# Tuning an antibody against a weevil B2-like protein

The target was a B2 protein-like sequence from Dryophthorinae: MKLISASFLLVIGFTLIQAQGEIRDEILTHSTHCVGETGADLALVEQARRGVFQDDPNLRSFAFCMSRRLGFQNEAGEIQRELIRERLASLLSADIADQLVKACLIEKATPEETAAAAYRCYYETAPTRVVIF

The starting binder was an antibody Fv: VH: DVQLQESGPSLVKPSQTLSLTCSVTGDSIDKSDWSWIRKFPGNRLEYMGFVYANGSTEYNPSLKSRISITRDTSKNQYYLDLNSVTTEDTATYYCANIDDFYWGQGTLVTVSA VL: DIVLTQSPATLSVTPGNSVSLSCRASQSVDFSLHWYQQKSHESPRLLIKYINQRESGIPSRFSGSGSGTDFTLSINSVETEDFGMYFCQQLFWDTMTFGGGTKLEIK

The site was mostly helical. The light chain covered a hydrophobic patch around target I23, I27 and L28, and another around V35, L42 and V45, with charged E46 and R49 nearby. The heavy chain met target R50 and the loop residue R129.

Every structure and outcome here was computed, and nothing was measured. Antibody residues are labelled heavy or light and numbered sequentially along each chain. Each variant was made from the best design so far, called the parent.

## Light D30W + light F31E

Both positions lay in CDR-L1. Light D30 had touched target L28, hydrogen-bonded to S31 and formed a salt bridge with R49, while light F31 had rested against target V35, L42, V45 and R49.

The pair was predicted to impair binding severely, and no reliable complex emerged. Losing the salt bridge or putting a charge on a hydrophobic patch could each have been responsible.

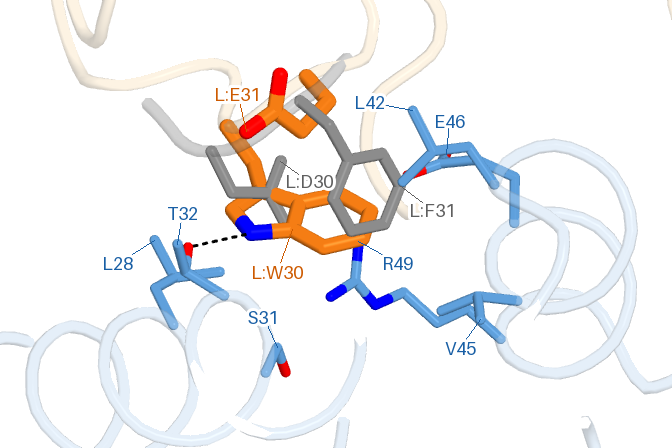
Light D30W + light F31E near target L28, S31, L42, V45 and R49, with old side chains gray, new ones orange and target residues blue. Throughout, dashed lines are the polar contacts of just the one model drawn; the text counts only contacts that most of the models share.

## Light Y50G

In CDR-L2, light Y50 had lain against target L42, A43 and E46 and hydrogen-bonded to E46. Replacing it with glycine greatly impaired predicted binding and left the antibody's placement uncertain. Glycine offers no side chain and loosens the backbone, either of which may have mattered.

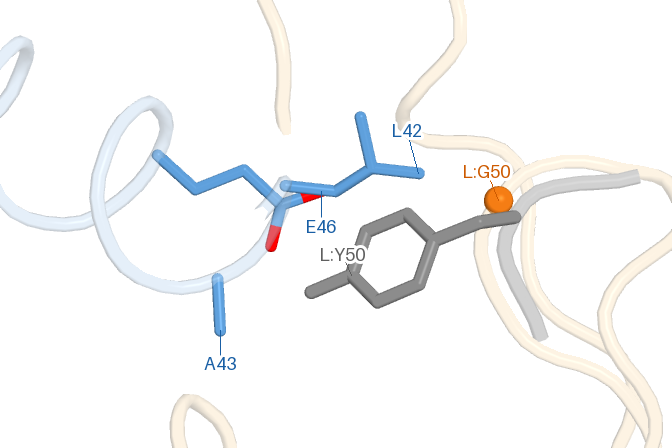
Light Y50G beside target L42, A43 and E46.

## Light L91M

Methionine replaced light L91, a CDR-L3 residue that only grazed target E46 and R50. Predicted binding was essentially unchanged, so the parent stayed. Methionine made the same marginal contacts, suggesting that one flexible hydrophobic group simply stood in for another. Light F31 lost its contact with target V35.

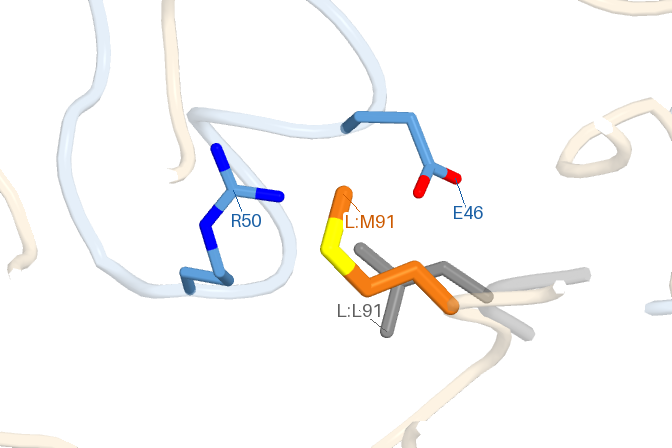
Light L91M beside target E46 and R50.

## Light L91Q

The same leucine, at the fringe of target E46 and R50, became a polar glutamine. This made little difference to predicted binding and was not kept. Glutamine touched and hydrogen-bonded to target E46, while light F31 again lost target V35. The new bond may only have repaid the cost of taking polar groups out of water.

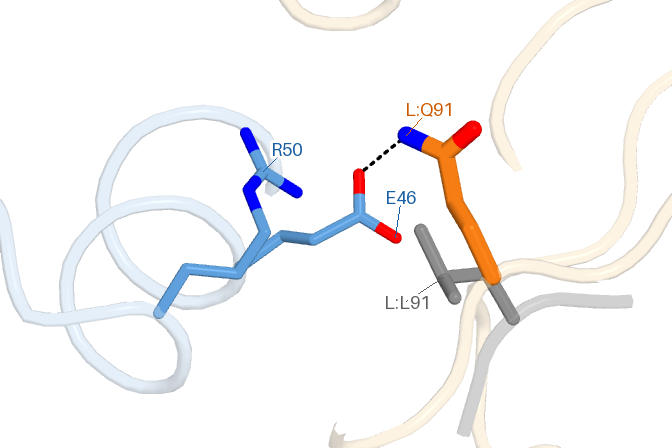
Light L91Q with target E46 and R50.

## Light F31I + light Y50E

Two rings were replaced together: light F31, which covered target V35, L42, V45 and R49, and light Y50, which met target L42, A43 and E46. Modelled binding was badly impaired, with no dependable arrangement of the complex. Lost aromatic packing and repulsion from target E46 were both plausible causes, but the substitutions' effects could not be separated.

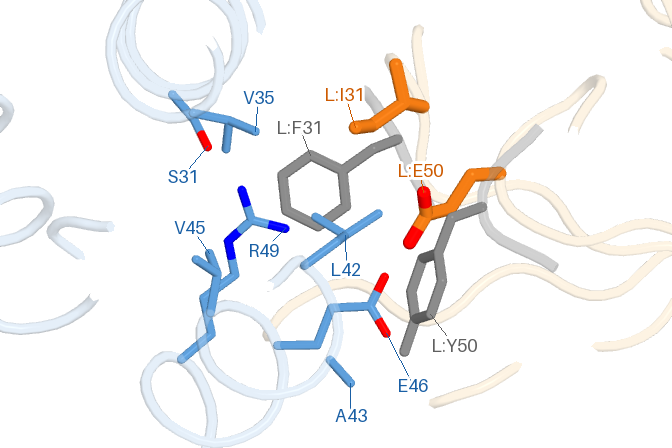
Light F31I + light Y50E among target V35, L42, A43, V45, E46 and R49.

## Light D30N

This substitution kept the shape but removed the charge of light D30, the partner of target L28, S31 and R49. It was predicted to impair binding.

Asparagine still touched target L28, but gave up the S31 hydrogen bond and R49 salt bridge for a hydrogen bond to E46. Light Y50 lost its own bond to that glutamate. The negative charge had probably helped hold this polar network in place.

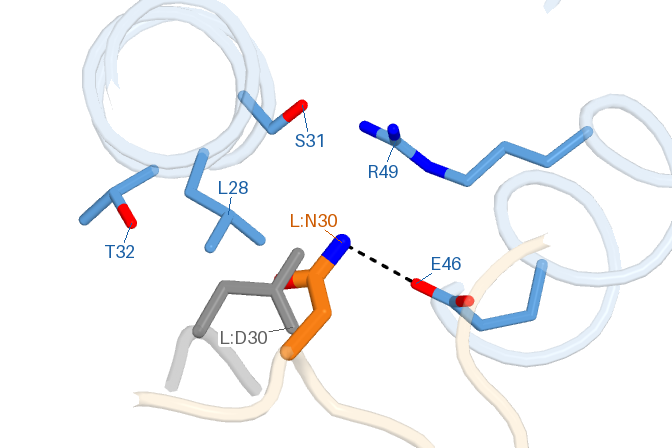
Light D30N near target L28, S31, E46 and R49.

## Light Y50S

Serine retained a hydroxyl at light 50 but lacked the ring that had spanned target L42, A43 and E46. Predicted binding was impaired, though less than with glycine. Of those contacts only L42 remained, so serine was apparently too short to do tyrosine's job.

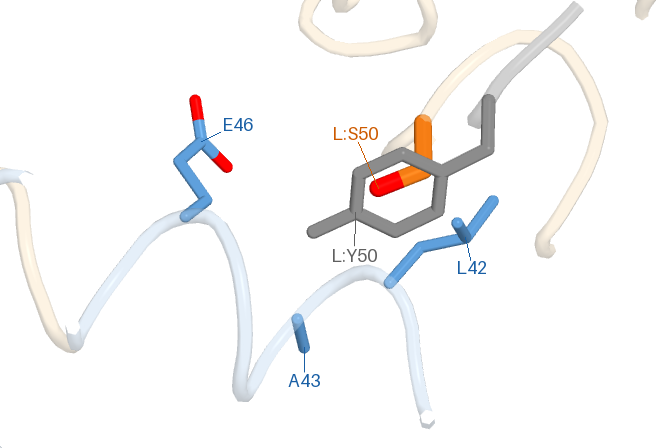
Light Y50S with target L42, A43 and E46.

## Light L91Y

A bulky tyrosine took the place of light L91, which had just brushed target E46 and R50. Binding was predicted to stay about level, and the starting design remained the parent. The ring settled against target R50, an added contact that brought no evident benefit.

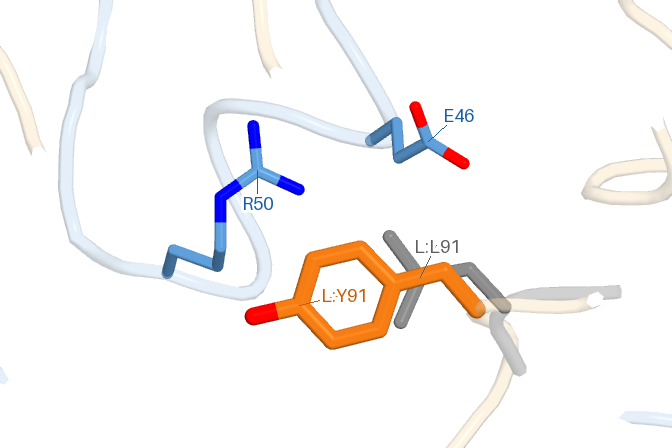
Light L91Y near target E46 and R50.

## Heavy D33Y

In CDR-H1, heavy D33 had formed a salt bridge with target R50. Tyrosine here was predicted to improve binding, and this variant became the parent.

The ring lay against target Q47, R50 and V52. Heavy D99 traded its own salt bridge with target R50 for a hydrogen bond to Q47, and light L91 now packed against target R50. Broader packing seemingly outweighed both salt bridges, which can be worth little when exposed to water.

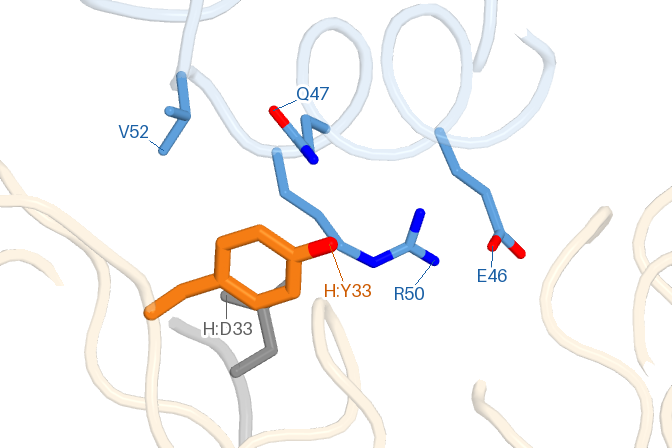
Heavy D33Y among target E46, Q47, R50 and V52.

## Light L91N

In the new parent, light L91 packed against target E46 and R50 and made a backbone hydrogen bond to R50. Changing it to asparagine impaired predicted binding.

Only the backbone bond survived, and heavy D99 swung from target Q47 back to R50. Asparagine may have been too short and polar to fill the space. The earlier, tolerated substitutions had longer side chains, but also a different parent.

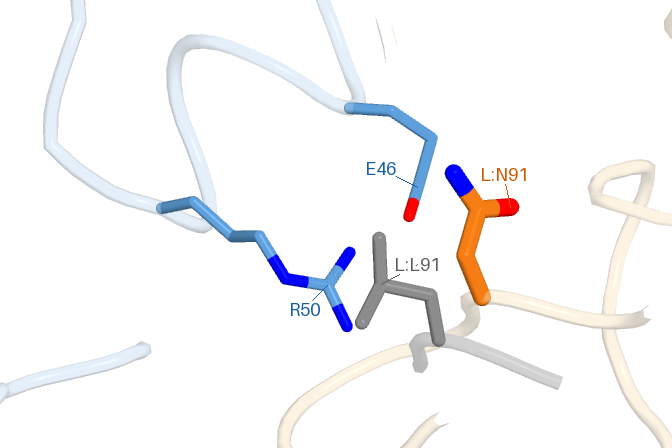
Light L91N alongside target E46 and R50.

## Heavy E58Y

Heavy E58, which leaned on target R129 from CDR-H2, became tyrosine. The variant was predicted to impair binding. The new ring found no lasting contact, and heavy Y52 lost its packing against target R50 and R129. Glutamate had perhaps helped hold the target's loop arginine near the heavy chain.

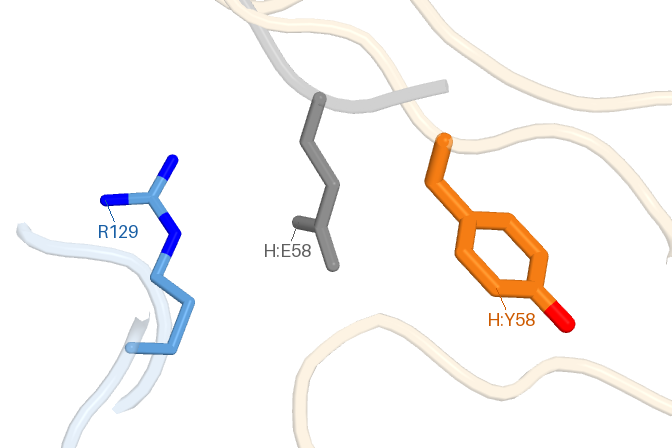
Heavy E58Y with target R129.

## Heavy S32L

Leucine added bulk at heavy S32, a CDR-H1 residue that scarcely reached target V52. Computed binding was impaired. Although leucine gained a contact with target Q47, neighbouring heavy Y33 lost target Q47 and V52. The larger side chain probably displaced a more useful one.

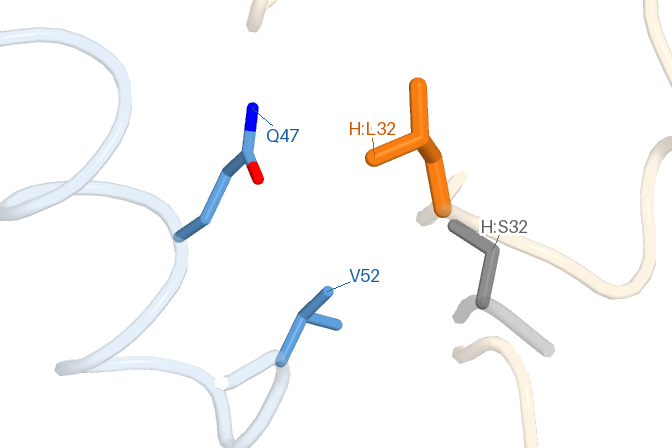
Heavy S32L near target Q47 and V52.

## Heavy D100N + light Q27F

Heavy D100 in CDR-H3 had made no consistent target contact, while light Q27 in CDR-L1 had touched and hydrogen-bonded to target R24. Together the substitutions were predicted to improve binding, and both joined heavy D33Y in the parent.

Light F27 packed against target R24 and L28, and heavy N100 still had no steady partner. Light D30 and light H34 gained hydrogen bonds to target S31 and E46, respectively. The ring plausibly suited the nonpolar surface, but removing a charge at heavy 100 could have helped indirectly, so neither could be credited alone.

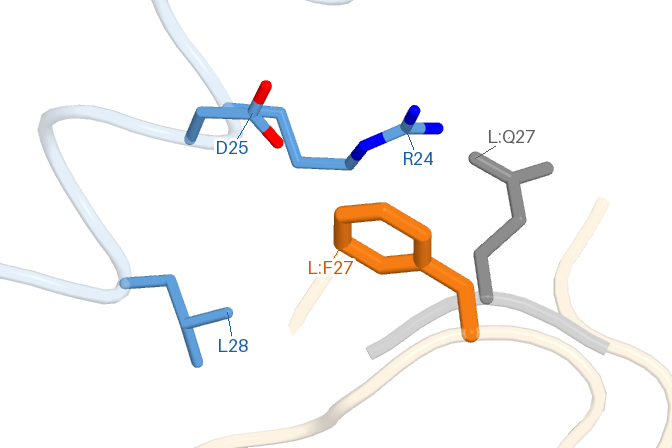
Light Q27F beside target R24, D25 and L28.

## Heavy E58Q

In this parent, heavy E58 formed a salt bridge with target R129. Its neutral counterpart, glutamine, was predicted to impair binding sharply. It held no stable contact, and packing thinned at heavy Y33, light F27 and light F92. Taken with the tyrosine variant, this suggested that the charge mattered.

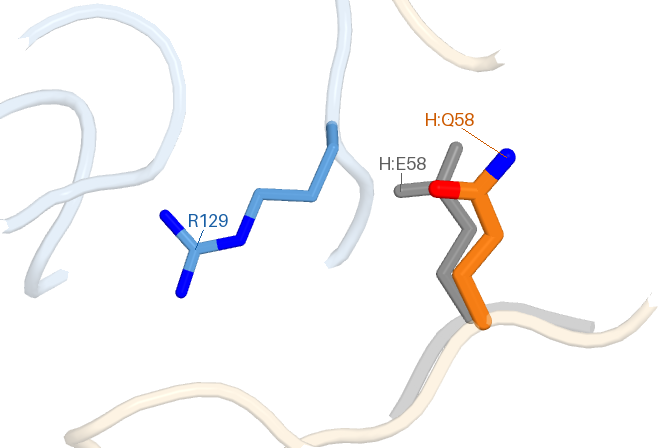
Heavy E58Q beside target R129.

## Light Y50D

Aspartate replaced the light Y50 ring that covered target L42, A43 and E46. Predicted binding was heavily impaired, and the complex could not be placed with confidence. Like the other replacements here, aspartate removed the aromatic surface, and it may also have repelled target E46.

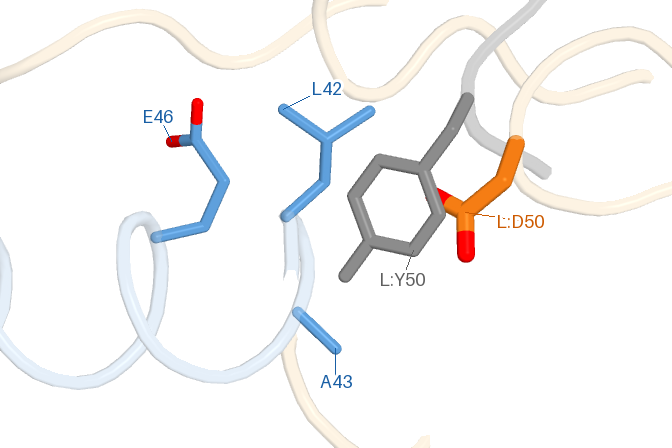
Light Y50D near target L42, A43 and E46.

## The final design: heavy D33Y + heavy D100N + light Q27F

The best design was predicted to bind far better than the start, with a confidently modelled interface: VH: DVQLQESGPSLVKPSQTLSLTCSVTGDSIDKSYWSWIRKFPGNRLEYMGFVYANGSTEYNPSLKSRISITRDTSKNQYYLDLNSVTTEDTATYYCANIDNFYWGQGTLVTVSA VL: DIVLTQSPATLSVTPGNSVSLSCRASFSVDFSLHWYQQKSHESPRLLIKYINQRESGIPSRFSGSGSGTDFTLSINSVETEDFGMYFCQQLFWDTMTFGGGTKLEIK

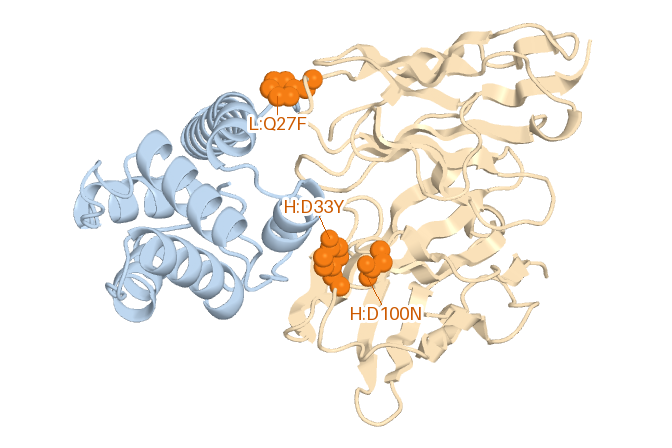
The final complex, with the target pale blue, the binder pale orange and the substituted side chains as orange spheres.

## What this target wanted

The predictions favored aromatic side chains across the target's helices. The clearest cases were tyrosine at light 50, over target L42, A43 and E46, and tyrosine at heavy 33, over target Q47, R50 and V52. Light F31, F92 and W93 covered the hydrophobic patches, though none was tested alone. Light F27 was favored in combination with heavy N100.

Acidic residues were favored at light 30, facing target R49, and at heavy 58, facing target R129. Target R50, by contrast, was better served by a ring at heavy 33 than by an acid.

The changes to avoid, by these predictions, were small or acidic residues at light 50, loss of charge at light 30 or heavy 58, and leucine's bulk at heavy 32. Light 91 tolerated several longer side chains in the starting design, but none improved on leucine, and asparagine was disfavored once heavy Y33 was in place.